# Designing an antibody Fv against ArsD

The target is the arsenical resistance operon trans-acting repressor ArsD from Listeria grayi: MREIICYCLQDDPESEELEIFRETKKAIETEAFKRIMEKTPEMQLYIKTDSPEAFRKNRLVAQKLVDEGEAAFPLVFLDGAIYRSGKFIEMKELAALLNIGISIQREEE

The starting Fv, with heavy chain (HC) and light chain (LC) each numbered sequentially: VH: EVQLVESGGGVVQPGRSLRLSCAASGFYFFVSPMHWVRQAPGRGLEWVAVIFPFGYGIHYVDSVKGRFTISRDNSKNTLYLQMNSLRAEDTAVYFCASIAEDLSSEDDYWGQGTLVTVSS VL: DIQMTQSPSSLSASVGDRVTITCRASQSIGKGLNWYQQKPGKAPNLLIFAASRLHSGVPSRFSGSGSGTEFTLTISSLQPEDFAAYYCLQYGTALLTFGQGTRLEIK

Structure prediction before any mutation:
């Protein structure tokens, strides 16, 4: 099961990457995707101003903020490990990370 | 404004091929399952094929398996249908669509259709 | 594969009548069913999604009900613009299936 969790210090309604991330999360949670997938990837986005507790509860996130400050963010986790720091995940990269479905689909055929 | 615009229809002889295109704009094509639906003159709607984003799956109605290939190019926001070994019964208006397939979302978009006529 | 049986195939009615169209699925599809209206030369328009939810802009005289295998579309007081073809569409599986359609004609 794939898990992608992003931590951002503040929301940016102009950010294409944030909007794409949110729309991708919405899409994979639909009934259409659930019907064709055995296990749905988990996606989560935390904005510090909305969810400050999430930043305190994750020790790696808290440590990054202390050690590197704002420069460490956005902070992207893949399957519980830091995947990217200081830059958000790009659209083609997100698509590649989510491309587990081909293997699952072929095994079930 | 959402737009789906099909092209590539025409008149062809049986056994020949056509490639349909559907140009999409105004919605998040990148994350959308996309469908082809056809309607023979004077007949009902028939679902033809779907392609999911991220490589999650492709499905066809039985009557077109092995002859038709659905594909997408996310960089061009374009859906395709390659139709090989065309038969008279493939004559129809072909619609591309993003169908409301969720219990909470009403987003449902259709093109105007493109006519494919297969006759000798 | 899921079979969708839509009835009646055609129906004559007068303005003001109450009309009911049904679709039956060969196995349970939960609430995974849409109703569409189609006028000649046009693409289908969504009326009802998720079996019972009214699409934005659709008049309240349209309603949908059902779950599982039996579904109905009801027009409570028929208007002149409602004479059209109607289709159900199931999306309870990865293969989508339309009902055969119902032609609603003026009496």

All structures and mutation effects here come from computational prediction, not measurement.

## CDR-H2 and neighbouring loops

Is HC Phe52Tyr + Tyr56Gln predicted to make the Fv a weaker binder?

Yes, weaker, so the starting design remains the baseline, the best so far. HC Phe52 rests on target Ala32, Phe33 and Ile36, while HC Tyr56 meets target Phe33, Met37 and Leu98 and hydrogen-bonds to the Leu98 backbone. The variant cannot be placed reliably, and neither mutation can be singled out.

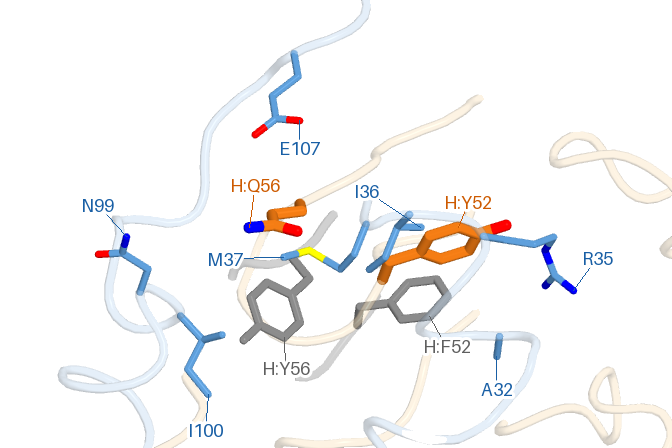
HC Phe52Tyr + Tyr56Gln near target Ala32, Arg35, Ile36 and Met37, with old side chains gray, new ones orange and target residues blue. Here and below, any dashes link polar atoms that lie close in one sampled model; the text follows the consensus of the predictions, so the two can differ.

Does HC His59Leu + Asp102Ser show enhanced predicted affinity over the baseline?

No, comparable, and the baseline stays. HC Leu59 nestles against target Ala32 and Ile36, where histidine only grazed the surface. HC Ser102 gives up aspartate's contact with target Thr30 and its hydrogen bond to the Glu31 backbone. The pose shifts, and gains and losses may cancel.

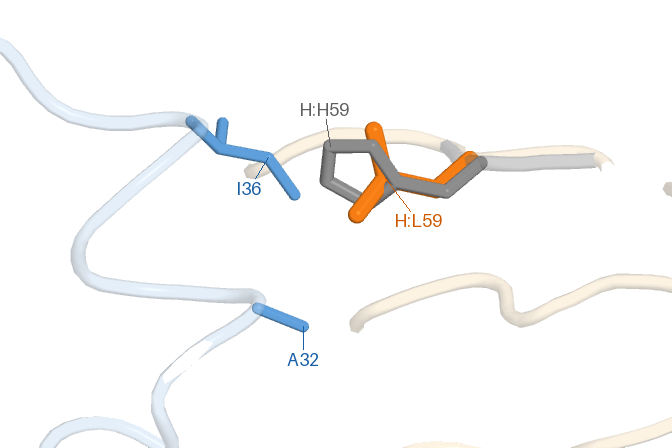
HC His59Leu beside target Ala32 and Ile36, with the old binder overlaid on the new pose.

Which word fits the predicted binding of HC Pro33Val + Tyr56His: stronger or weaker?

Weaker, and the pair is dropped. Both original residues lean on target Phe33, and no dependable pose emerges without them. Losing proline's rigidity or tyrosine's larger ring could be responsible.

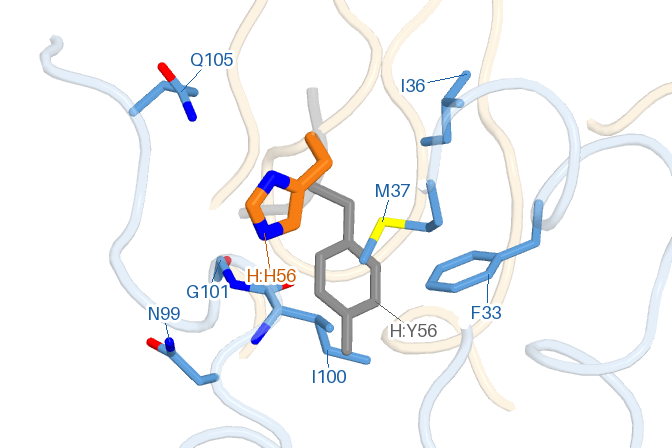
HC Tyr56His near target Phe33, Ile36 and Met37.

## CDR-H3 and the aromatic contacts

What is the predicted consequence of HC Asp102Lys?

Reduced binding, so aspartate stays. Lysine might seem a natural partner for target Glu31, but aspartate bonds to that residue's backbone while sitting against target Thr30. A long, positive side chain may fit this spot poorly, though the pose is too uncertain to tell.

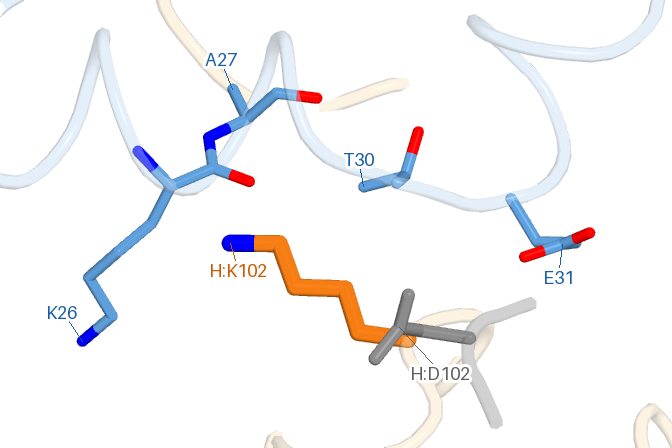
HC Asp102Lys near target Lys26, Thr30 and Glu31.

Is HC Tyr28Gly + Phe52Tyr expected to weaken or strengthen the association?

It weakens it in the model, leaving the baseline unchanged. HC Tyr28 in CDR-H1 lies against target Glu19 and Glu23 and hydrogen-bonds to Glu19, which glycine has no side chain to do. With two mutations and no trustworthy pose, the cause remains open.

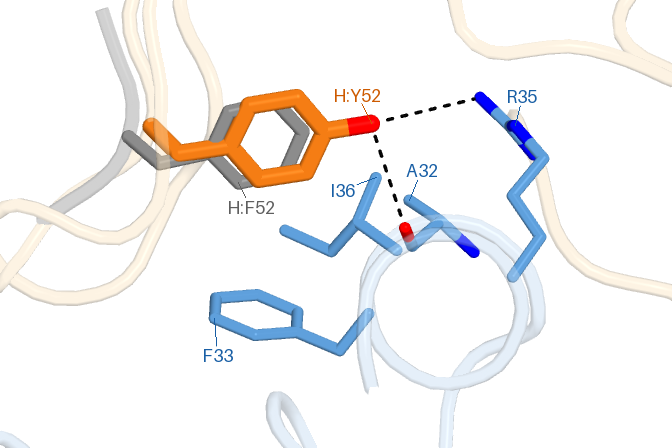
HC Phe52Tyr near target Ala32, Phe33, Arg35 and Ile36.

Which better describes HC Tyr56Leu + LC Gly92Glu: a stronger predicted binder than the baseline, or a weaker one?

A stronger one, and it becomes the baseline. HC Leu56 keeps target Phe33 and reaches Ile104, a hydrophobic pairing, while giving up tyrosine's contacts with Met37 and Leu98. The pose shifts, adding backbone hydrogen bonds from HC Phe54 to target Asn99 and from HC Glu101 to target Ala32, but bringing HC Asp102 near the like charge of target Glu31. LC position 92 only skims target Arg35, before and after. The repositioning may explain the gain, but neither mutation is tested alone.

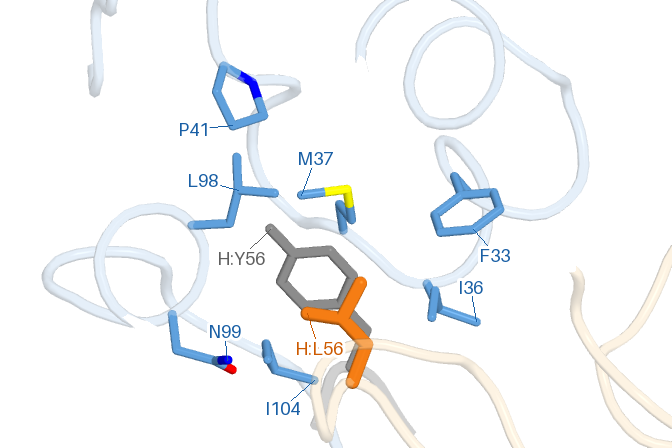
HC Tyr56Leu among target Phe33, Met37, Leu98 and Ile104.

Does HC Leu56Ile + Asp102Asn make this Fv a weaker predicted binder?

Yes, far weaker, and both are discarded. Isoleucine branches closer to the backbone than leucine, which could disturb the fit against target Phe33 and Ile104, while asparagine removes the charge beside target Thr30 and Glu31. No reliable pose is available to show which matters.

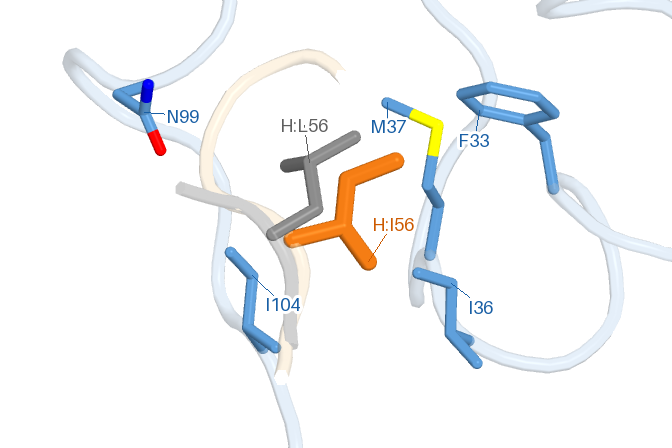
HC Leu56Ile near target Phe33 and Ile104, with the variant overlaid on the earlier pose.

Is predicted affinity enhanced by HC Phe52Tyr + LC Glu92Lys?

Yes, greatly, making this the new baseline. HC Tyr52 retains the ring's contacts with target Ala32, Phe33 and Ile36, and adds hydrogen bonds to the Ala32 backbone and to Arg35. HC Phe54 gains target Met91, and HC Leu56 gains target Leu98 and Asn99. LC Lys92 still just brushes target Arg35, so its share is unclear. HC Phe52Tyr appeared in two losing pairs earlier, which shows how little a pair reveals about either member.

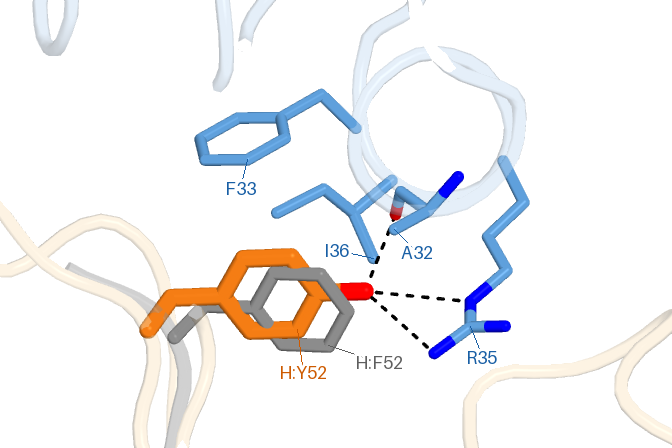
HC Phe52Tyr against target Ala32, Phe33, Arg35 and Ile36.

## The target surface from Glu19 to Ile36

Is the computed binding of HC Tyr28Asp + LC Ala94Val stronger or weaker?

Weaker, so the baseline holds. HC Asp28 loses the hydrogen bond to target Glu19 and places a negative charge beside both Glu19 and Glu23. LC Val94 makes firmer contact with target Arg35 than alanine did, and HC Glu101 gains a backbone bond to target Glu31. Repulsion plausibly outweighs these gains, though the mutations are not separated.

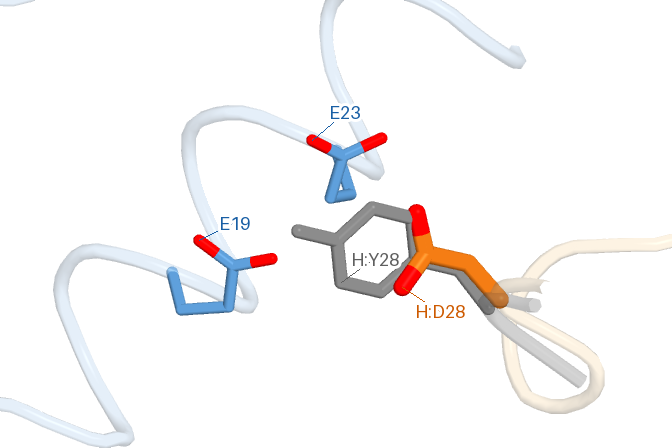
HC Tyr28Asp beside target Glu19 and Glu23.

How would you summarise the predicted effect of HC Asp102Asn alone?

Sharply reduced binding, so it is not kept. Asparagine removes the like-charge pairing with target Glu31 and hydrogen-bonds to target Thr30 and the Ala32 backbone. However, the bond to the Glu31 backbone disappears, as does the one between HC Glu101 and target Ala32. Aspartate may hold the loop in a better arrangement, but the contacts do not fully explain so large a drop.

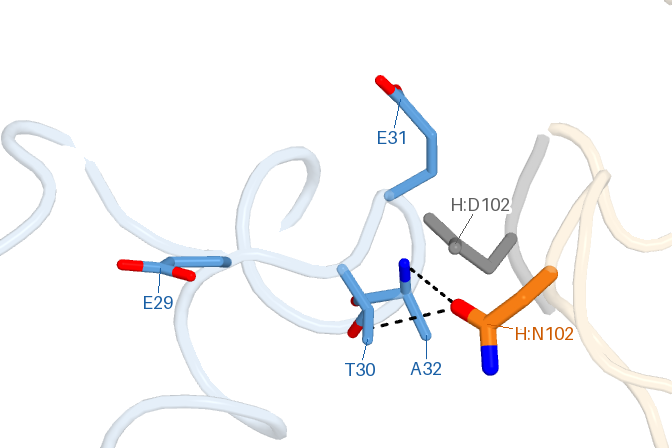
HC Asp102Asn beside target Thr30, Glu31 and Ala32.

Does reverting with HC Tyr52Phe weaken or strengthen the modelled association?

It weakens it, and tyrosine stays. The ring still touches target Ala32, Phe33 and Ile36, but the hydrogen bonds to Ala32 and Arg35 vanish. This trial isolates the hydroxyl and suggests that those bonds help in this baseline.

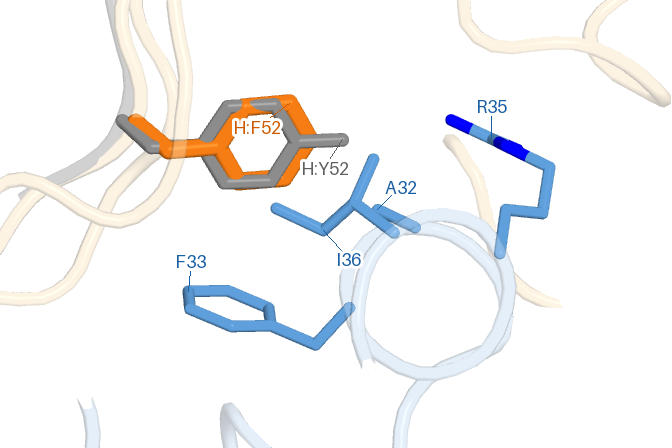
HC Tyr52Phe against target Ala32, Phe33, Arg35 and Ile36.

Is HC Tyr52Phe + Glu101Pro expected to be a stronger binder than the baseline, or a weaker one?

A much weaker one, and it is set aside. HC Glu101 forms a salt bridge with target Arg35 and a backbone hydrogen bond with target Ala32. Proline has neither a charge nor a backbone NH, so it probably compounds the loss of the hydroxyl, although no convincing pose confirms this.

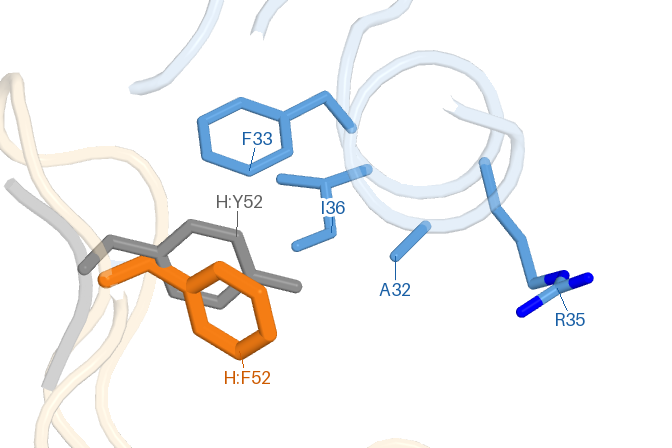
HC Tyr52Phe near target Ala32, Phe33, Arg35 and Ile36.

Would HC Tyr28Arg + Pro53Ser leave the Fv a weaker predicted binder?

Yes, by a wide margin, and the baseline stands. Arginine looks complementary to target Glu19 and Glu23, but it replaces a ring that lies against them. Serine removes HC Pro53's contact with target Phe33 and may loosen CDR-H2. The pose is unresolved, and either could be at fault.

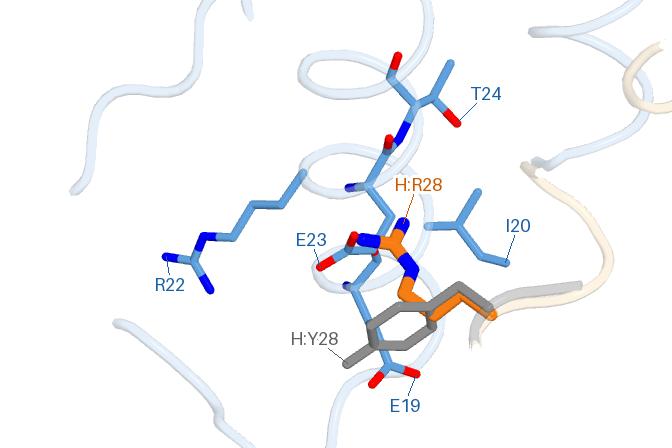
HC Tyr28Arg near target Glu19 and Glu23, with the variant overlaid on the earlier pose.

## Beside target Glu31

Does LC Gly32Leu enhance predicted affinity?

Yes, and it joins the baseline. Glycine at this CDR-L1 position makes no lasting contact, whereas leucine reaches target Glu31. It probably fills empty space along the glutamate's nonpolar stem.

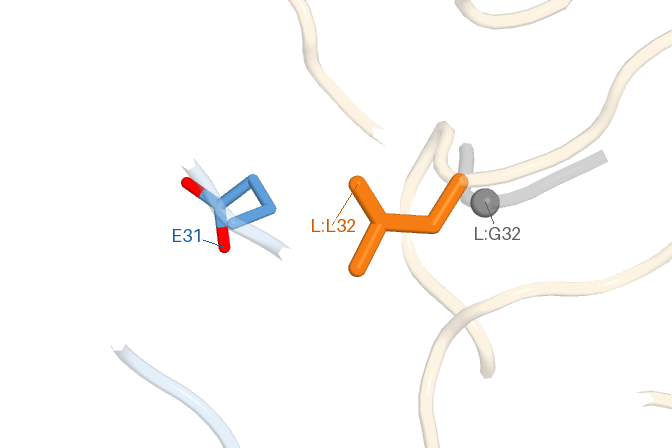
LC Gly32Leu beside target Glu31.

Stronger or weaker: which fits the predicted binding of HC Leu103Phe?

Neither; it is about equal, so leucine stays. Both side chains rest on target Glu31, and the larger ring finds no additional partner.

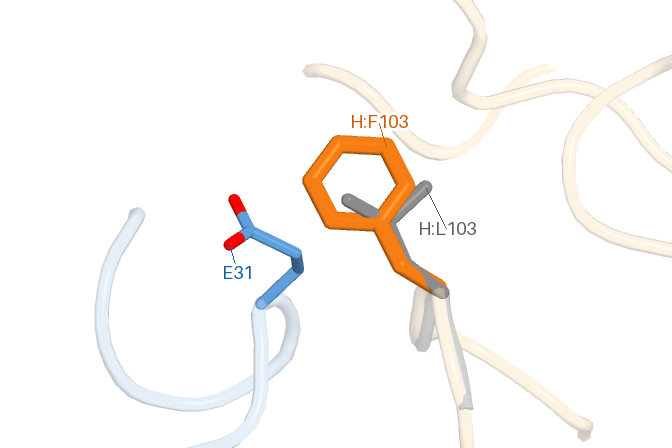
HC Leu103Phe beside target Glu31.

## What ArsD wants from a binder

The best design carries HC Phe52Tyr + Tyr56Leu and LC Gly32Leu + Gly92Lys. It has a confidently modelled interface and is predicted to bind far better than the start.

Its sequence is: VH: EVQLVESGGGVVQPGRSLRLSCAASGFYFFVSPMHWVRQAPGRGLEWVAVIYPFGLGIHYVDSVKGRFTISRDNSKNTLYLQMNSLRAEDTAVYFCASIAEDLSSEDDYWGQGTLVTVSS VL: DIQMTQSPSSLSASVGDRVTITCRASQSIGKLLNWYQQKPGKAPNLLIFAASRLHSGVPSRFSGSGSGTEFTLTISSLQPEDFAAYYCLQYKTALLTFGQGTRLEIK

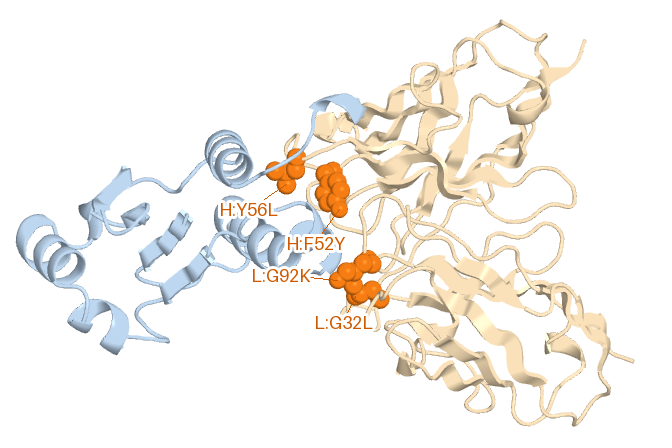
The final complex, with the target pale blue, the binder pale orange and side chains that differ from the start as orange spheres.

The predictions favor a hydrophobic surface of HC Pro33, Tyr52, Pro53 and Leu56 around target Phe33, with HC Phe30, Val31 and Phe54 extending it across Ile20, Thr24, Met91 and Leu98. Target Ala32 and Arg35 call for polar partners: the HC Tyr52 hydroxyl, HC Glu101 and, for Arg35, the LC Tyr91 backbone. Near target Glu31, the predictions favor aspartate at HC 102, leucine at LC 32, and either leucine or phenylalanine at HC 103. Tyrosine remains the choice at HC 28, facing target Glu19 and Glu23, although its replacements were tested only in pairs.

The clearest things to avoid are removing the HC Tyr52 hydroxyl and putting asparagine or lysine at HC 102. Proline at HC 101 and aspartate at HC 28 are also suspect. Charge matching alone is a poor guide here, and the modelled fit to the target's backbone appears to deserve equal attention.